# Fitting a helical minibinder to a hydrophobic site on a Hydra cystatin

A surface rich in leucine, alanine and valine poses a chemical problem: oily side chains favor burial, but they offer few directional bonds to hold a partner in one place. The site on Cystatin JZTX-75-like, from Hydra vulgaris, was such a surface, made up of a hydrophobic N-terminal helix and nearby strands and loops carrying tryptophans and arginines.

Target sequence, possibly one domain of the protein: MSLALAFVALLGLSLANAQLGGIVNLSQTKVTELLSENGDFAKGLKMAVTKLNNGNEKHKQVIEKIIDATSQVVAGIRYVVNVKIVESVCKSMNNNILMTTKLCPALKYSKSKICKVVIWSRRWLSLATESLVVDITC

Starting design, a three-helix minibinder of 87 residues: SNVMEVIMDLFSFFAKKMKQFKKEIKADKGPHKKEMKKLLKSAKKNHKKLHKVLDDAGPNFTQKDYQKVVKLLKKILFDLMKIEALQ

Computed backbone of the complex, before any changes:
């Protein structure tokens, strides 16, 4: 990048009337699109399910449903995702895919719970532990 | 977002450019060395302010934060462009 290119980029920012910092509700269509892109939204959910199953549970907990999600343009992008979690027939994890009831059917009579996933993506950070921060609270 | 990616790319580019200019100004023997040093100090001060604005905004990045970020990016760019013109 040159200073001339930086000037053009800054002109673009100055002319943009972007609504930044606001919390945006994501439609189910947008959620499906974000999952199919296999970007930070999908990676964050994979990491959240992995964290959820970090114990020695015999039956792995998976996502039954994404109830709702928001995004927020901050220093990076912050997603807040409410998910319905169930105990599944699966006894092992595959950390390369998002573990849902489509792959791992719910155990009969399993109780569900609602968990909140927070995903904060800052792609400019070189350390992976800082560039994608994930938390899950049930 | 595309906007945040552009902001972060400019932030990183300006840091690299200021390091480059620091070396060039140190080695400069021309008539504008003192003025270039002043401009570089101004750019560094505003780059530190920009870093703080971005850190403080966190998950609550507002339209006012955006306007402040753009204003600081302009100040840094113009200082760096003046340094380039004086070389």
């Amino acid at each position: 990048m040159s200073l001339a290119l930086a000037f053009v980029a800054l002109l673009g920012l100055s002319l943009a009337n972007a609504q930044l910092g606001g919390i945006v509700n994501l439609s189910q269509t947008k959620v499906t699109e974000l999952l199919s892109e296999n970007g930070d939204f999908a990676k964050g959910l994979k990491m959240a399910v992995t964290k959820l199953n970090n114990g020695n549970e015999k039956h792995k907990q998976v996502i039954e449903k994404i109830i709702d999600a928001t995004s927020q343009v901050v220093a990076g992008i912050r997603y807040v995702v409410n998910v319905k979690i169930v105990e599944s027939v699966c006894k092992s994890m595959n950390n390369n895919i998002l573990m849902t009831t489509k792959l791992c059917p719910a155990l009969k009579y399993s109780k569900s719970k609602i968990c909140k996933v927070v995903i904060w993506s800052r792609r400019w950070l070189s350390l992976a532990t800082e560039s994608l921060v994930v938390d899950i609270t049930c | 977002s595309n906007v945040m990616e552009v902001i972060m790319d400019l932030f990183s580019f300006f840091a690299k450019k200021m390091k480059q200019f620091k070396k060039e100004i140190k080695a400069d023997k021309g008539p504008h060395k003192k003025e270039m040093k002043k401009l570089l100090k101004s750019a560094k001060k505003n780059h530190k302010k920009l870093h703080k604005v971005l850190d403080d905004a966190g998950p609550n990045f507002t339209q006012k934060d955006y306007q402040k970020v753009v204003k600081l990016l302009k100040k840094i760019l113009f200082d760096l462009m003046k340094i380039e013109a004086l070389q």

Every structure and binding outcome here came from computer prediction, with nothing measured in an experiment. In each round, mutations were made in the binder and the variant was compared with the best design so far.

## The target's N-terminal helix and the binder's loop

Round 1 combined F13→L + F14→L + L54→I + L73→E. Binder F13 had rested on target M1, S2, L3 and A6, and L73 on target L10, while F14 and L54 only grazed target A6 and A75, respectively. The variant came out behind in the prediction and was dropped. It could not be placed reliably on the target. Losing aromatic surface or putting a charge against a leucine could have been responsible.

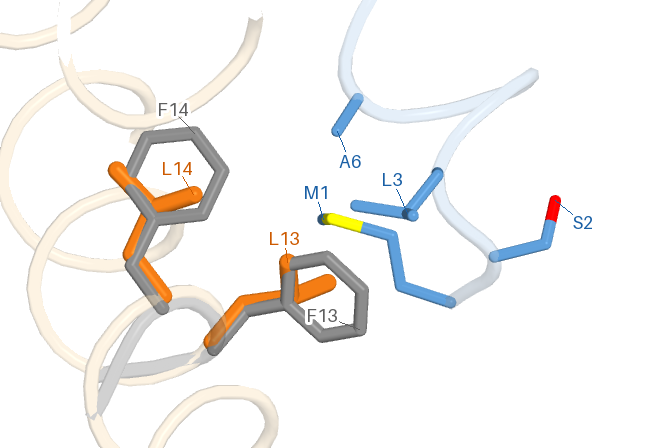
F13→L and F14→L near target M1, S2, L3 and A6, with the variant laid onto the earlier pose; old side chains are gray, new ones orange and target residues blue. Dashes in these pictures mark polar contacts in a single prediction; the discussion ignores those that don't recur across predictions.

Round 2 tested F61→S alone. This binder loop residue had lain against target L20 and V74, with a backbone hydrogen bond to G21. Computed binding stayed about level, and the starting design was kept. The variant's pose was uncertain, however, so the tie was weak evidence that the ring was dispensable.

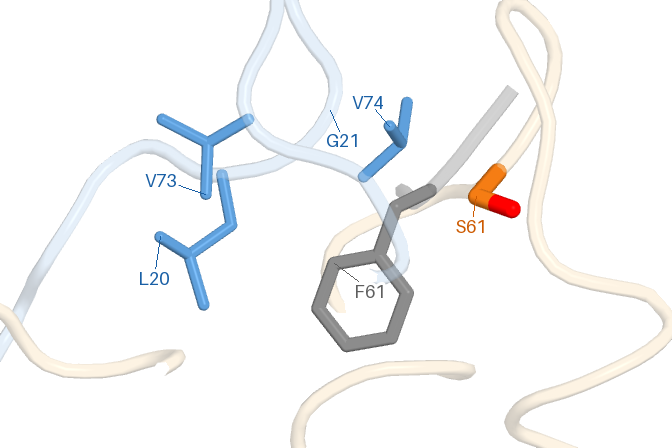
F61→S near target L20, G21, V73 and V74, with the variant laid onto the earlier pose.

## Around target R123, W124 and L10

In round 3, S12→E replaced a helix 1 serine that had no steady contact with the target. Computed binding went up, making this the best design so far. The glutamate formed a salt bridge with target R123. Binder M4 and E5 also gained target I77, and V3 gained A18, while M4 lost A75 and F78 lost F7. A longer polar side chain reaching the arginine probably helped position helix 1.

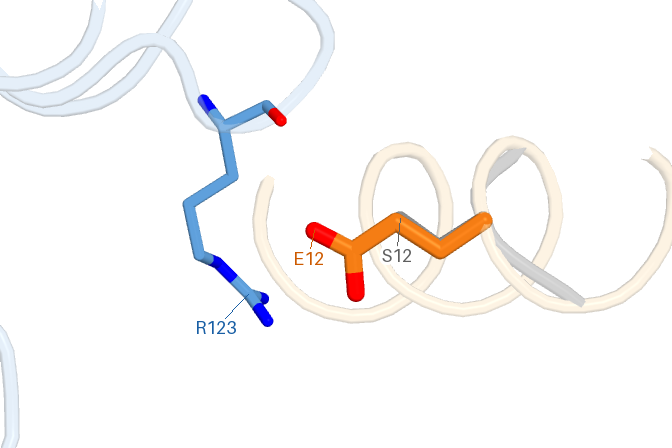
S12→E beside target R123, with the old binder laid onto the new pose.

Round 4 brought V6→I + L54→M + L77→Q. Binder V6 had touched target L13, L54 now lay on W124, and L77 covered A6, F7 and L10. The prediction was essentially unchanged, so none was retained. Binder I6 kept the valine's contact, while M54 barely reached the tryptophan. Q77 kept the leucine's neighbors and added a hydrogen bond to the backbone of target L3, which may have offset the cost of burying an amide.

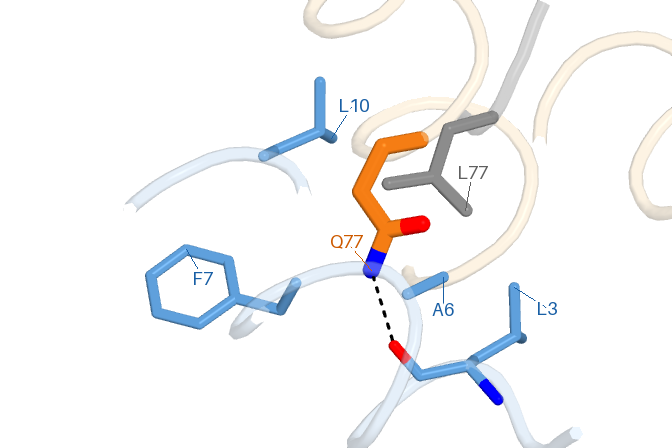
L77→Q among target L3, A6, F7 and L10.

Round 5 made M8→L + L73→W + L77→I. Binder M8 had nestled against target I77, R123 and W124, while L73 and L77 both met target L10, with L77 also on A6 and F7. This variant came out far behind in the prediction and was discarded. No dependable pose emerged. A bulky tryptophan might have crowded the target helix, or branched leucine might have fitted poorly where flexible methionine had been.

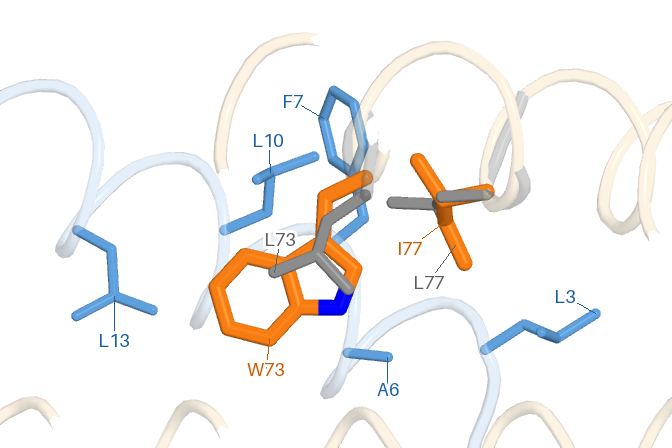
L77→I and L73→W near target L3, A6, F7, L10 and L13.

Round 6 changed only H51→K, in helix 2, where the histidine had leaned on target W124. Computed binding hardly moved, and histidine stayed. The lysine made only glancing contact with the tryptophan, suggesting that close packing from this position contributed little.

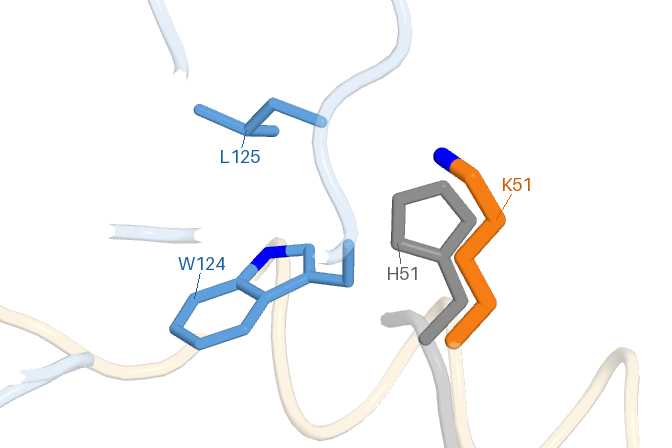
H51→K beside target W124 and L125.

## The two ends of the site

Round 7 introduced F11→Y + F13→W + P59→L + L77→V. Binder F11 had touched target W124, F13 the stretch of M1, S2, L3 and A6, and L77 the patch of A6, F7 and L10. P59 only brushed target V74 and W120. Computed binding rose sharply, and all four mutations were carried forward.

Binder Y11 stayed on the tryptophan, and W13 added a hydrogen bond to the backbone of target M1. L59 now packed against target V74 and W120, a natural match for leucine. The smaller V77 gave up target A6, while binder V70 gained S14 and F78 regained F7. Better filling at the loop and a resettled helix 3 were both plausible causes, but no single mutation could be credited.

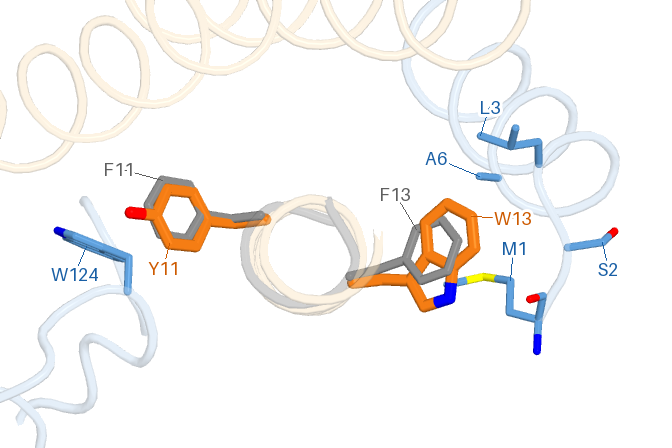
F13→W and F11→Y with target M1, S2, L3, A6 and W124.

Round 8 tried V6→L + L59→Y + V70→A. These binder positions had contacted, in order, target L13, the V74 and W120 pair, and S14. The design fell far behind in the prediction and was set aside. Binder L6 added target A9, but Y59 traded V74 for R78, and A70 had no steady partner. The tyrosine may have been too large for the leucine's niche, and the alanine too short to reach the target helix.

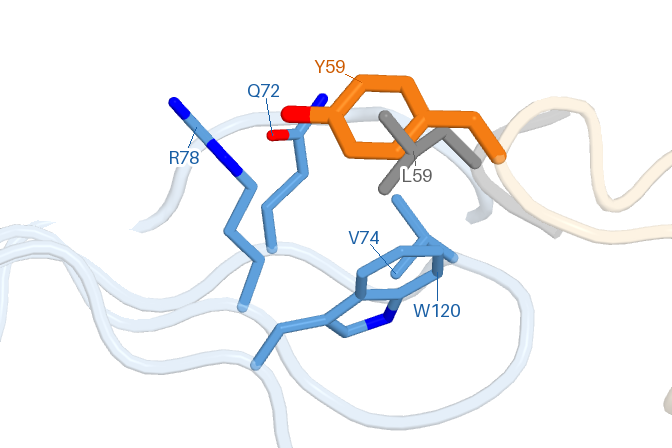
L59→Y near target Q72, V74, R78 and W120.

## The target's V73 to R78 segment and its surroundings

Round 9 consisted of M4→L + A57→V + L80→F + E84→V. Binder M4 had stretched along target V73, A75, G76 and I77, A57 had skimmed A75, and both L80 and E84 had touched L3. Computed binding dropped steeply, and the mutations were abandoned. With no trustworthy pose, the cause remained open. Unbranched methionine might have followed the target's small alanine and glycine better than leucine could, but added bulk at 57 or 80 could also have interfered.

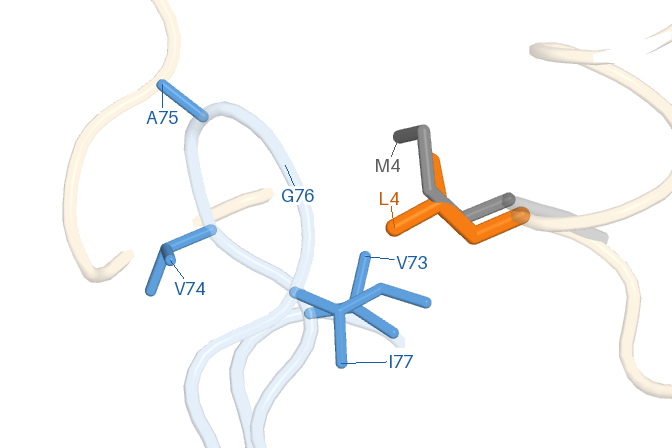
M4→L along target V73, V74, A75, G76 and I77.

For round 10, the mutations were V3→I + L59→K + K74→Q. Binder V3 had sat on target L13 and A18, L59 on V74 and W120, and K74 on L10. The variant came out well behind in the prediction and went no further. Binder I3 and Q74 preserved the old contacts, and Q74 added a hydrogen bond to target S14. K59, though, lost target V74 and brought a positive charge close to R78, making repulsion and lost hydrophobic packing the likeliest explanation.

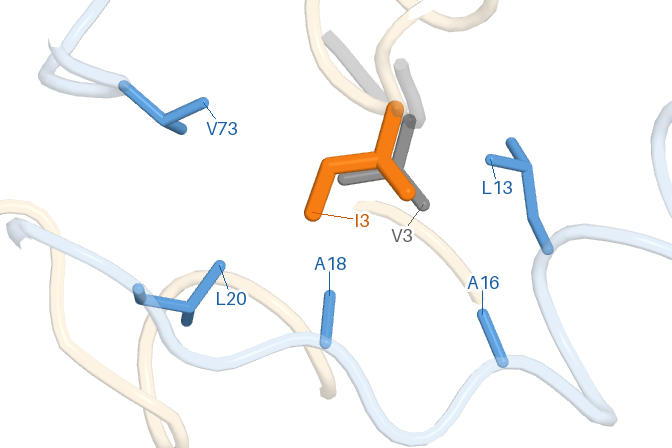
V3→I near target L13, A16, A18, L20 and V73.

## Binder helix 1 from end to end

Round 11 joined M8→E + W13→F + L59→E + V77→L. Binder M8 had contacted target G76, I77 and R122 through W124, and W13 had covered M1 through L3 and A6. L59 lay on target V74 and W120, and V77 on F7 and L10. Computed binding went down, leaving the round 7 design in place.

Both glutamates formed salt bridges, binder E8 with target R123 and E59 with R78. Yet E8 lost target G76, I77 and R122, and E59 lost V74. The ion pairs apparently did not repay the lost packing and the cost of stripping water from the charges. Tyrosine, lysine and glutamate at 59 had each lost target V74, though always alongside other mutations.

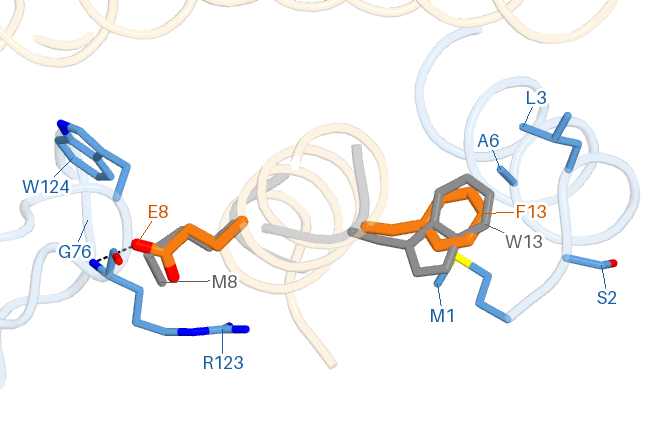
M8→E and W13→F with target M1, S2, L3, A6, G76, R123 and W124.

Round 12 isolated W13→F, removing the indole that had covered the target's N-terminus and hydrogen bonded to M1. The two designs were about even in the prediction, and tryptophan was kept. Phenylalanine touched the same target residues without the hydrogen bond. That bond therefore seemed to matter little, and position 13 was unlikely to explain the outcome of round 7 or round 11.

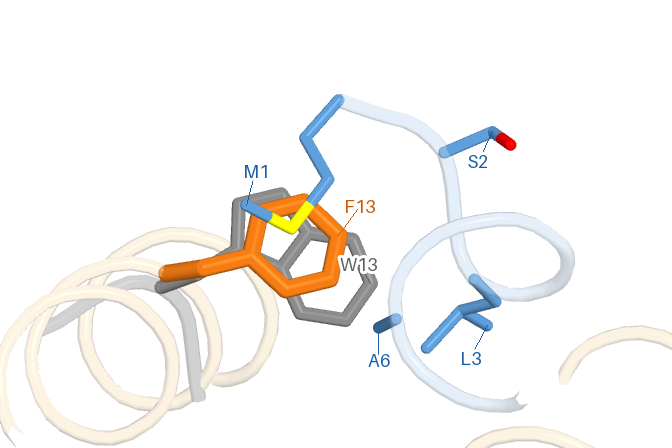
W13→F against target M1, S2, L3 and A6.

## Binder helix 3 along the target helix

Round 13 made E12→Q + K74→M + M81→F. Binder E12 had held the salt bridge to target R123, K74 had touched L10, and M81 had touched L3. The variant came out ahead in the prediction and became the best design so far.

Binder Q12 packed against target R123 and hydrogen bonded to both its side chain and its backbone, suggesting that a negative charge was not required. M74 spread across target F7, L10 and L11, and F81 across L3, A4 and F7. Methionine offered lysine's reach without its charge, which plausibly suited this oily face, although the three contributions were not separated.

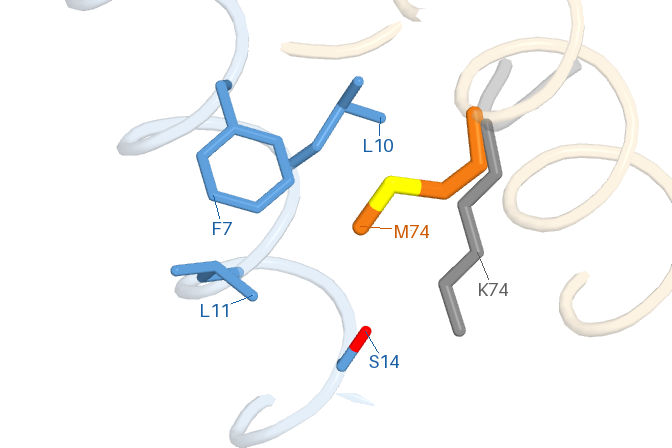
K74→M beside target F7, L10, L11 and S14.

In round 14, F81→I exchanged the ring lying on target L3, A4 and F7 for a smaller, branched side chain. Computed binding held roughly steady, and F81 remained. Isoleucine reached only target L3, while binder K17 and F21 picked up L3 and V77 picked up F7. Neighbors may have compensated, and the result pointed toward positions 12 or 74 as the source of the previous gain.

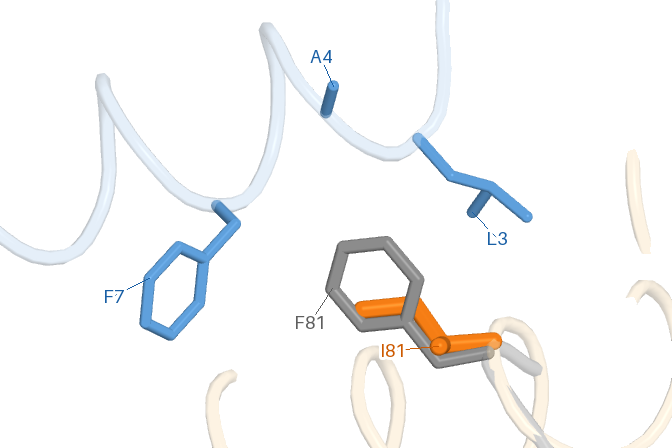
F81→I near target L3, A4 and F7.

## The binder's loop and the rim of the interface

Round 15 tested G58→S, where the binder's glycine had made a backbone hydrogen bond with target A75. Neither version came out clearly ahead in the prediction, so glycine stayed. Serine made the same bond, probably because a main-chain interaction could accommodate a small side chain.

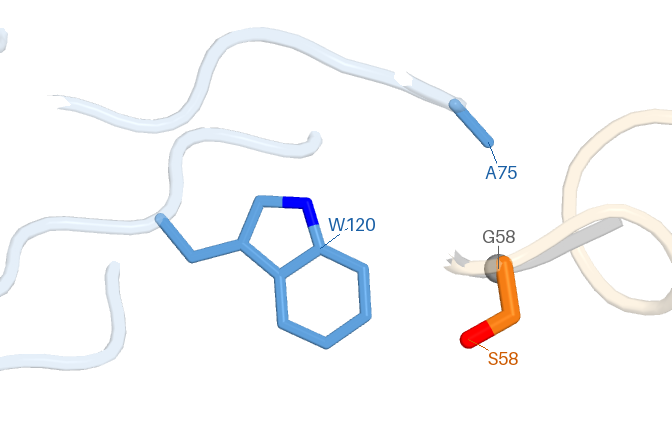
G58→S near target A75 and W120.

Round 16 combined A57→H + F61→L + F81→M. Binder A57 had scarcely touched target A75, F61 had covered L20, V74 and A75, and F81 had covered L3, A4 and F7. Computed binding fell a long way, and the variant was rejected. Its placement was unreliable. Since methionine at 81 had served in earlier designs and serine at 61 had produced a tie, albeit an uncertain one, crowding at 57 was a reasonable suspect, as in round 9.

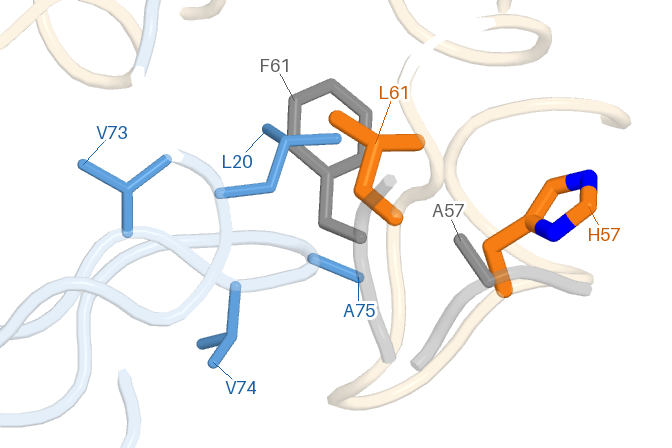
F61→L and A57→H near target L20, V73, V74 and A75.

Round 17 introduced M4→H + G58→M + Y66→S. Binder M4 had run along target V73, A75, G76 and I77, and G58 had bonded to A75. Y66 had rested on target L13 and L20, with a hydrogen bond to the L13 backbone. This set came out far behind in the prediction and was not kept. No convincing pose was found. Removing two hydrophobic contacts while enlarging a loop glycine could have disrupted the fit in several ways.

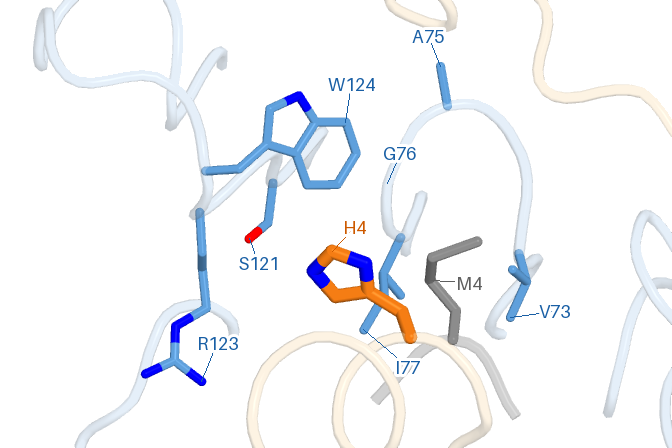
M4→H near target V73, A75, G76, I77, S121, R123 and W124.

Round 18 applied W13→F + M18→Q + H51→K. Binder W13 had covered target M1, S2, L3 and A6, H51 had touched W124, and M18 had no regular partner. Computed binding was much the same, and the mutations were not adopted. Binder F13 kept the packing, Q18 likewise had no steady contact, and K51 grazed target W124 and L125, consistent with the tolerance seen in rounds 6 and 12.

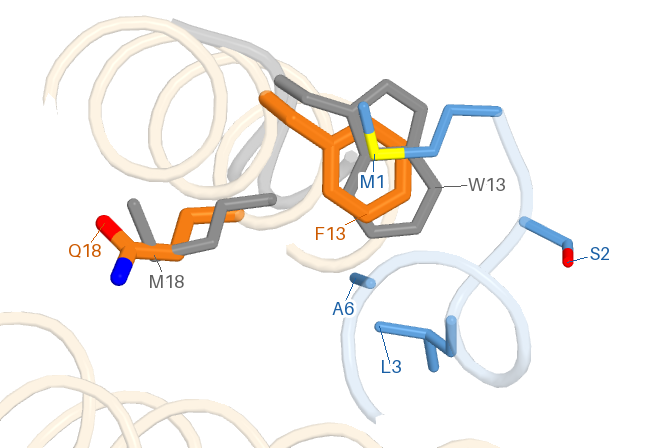
W13→F and M18→Q, shown with target M1, S2, L3 and A6.

## What this target wants from a binder

The best design overall came from round 13. It had a confidently modelled interface and came out far ahead of the start in the prediction, carrying F11→Y + S12→Q + F13→W + P59→L + K74→M + L77→V + M81→F.

Final sequence: SNVMEVIMDLYQWFAKKMKQFKKEIKADKGPHKKEMKKLLKSAKKNHKKLHKVLDDAGLNFTQKDYQKVVKLLMKIVFDLFKIEALQ

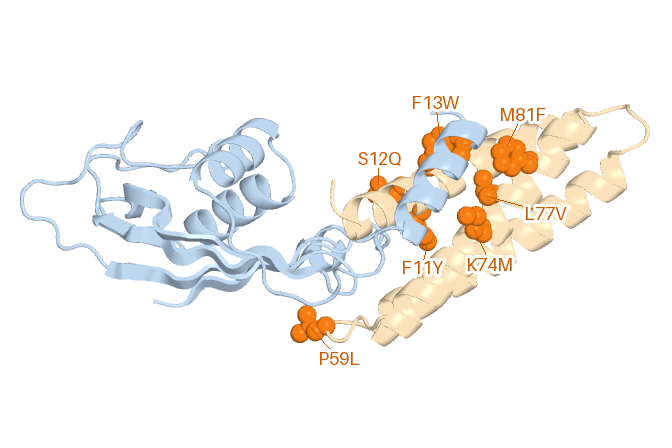
The whole final complex, with the target pale blue, the binder pale orange and side chains that differ from the start as orange spheres.

The predictions favored broad nonpolar coverage of the target's N-terminal helix. This came from an aromatic residue at binder position 13, leucine at 73, methionine at 74, valine at 77 and a hydrophobic side chain at 81, with Y66 reaching target L13 and L20. Across the site, they favored flexible methionines at binder positions 4 and 8, covering the target's V73 to I77 stretch and R122 to W124, and leucine at 59 against target V74 and W120. Position 12 suited a long polar side chain, glutamate or glutamine, able to reach target R123. Conservative changes at 13, 51, 58 and 81 made little computed difference.

The predictions disfavored variants with a charge at binder positions 8, 59 or 73, a bulky ring at 59 or 73, a larger residue at 57, or a replacement for M4 or Y66. These warnings all came from combined mutations, so individual blame remained uncertain. Overall, the predictions favored polar bonds that supplemented hydrophobic packing over those that displaced it.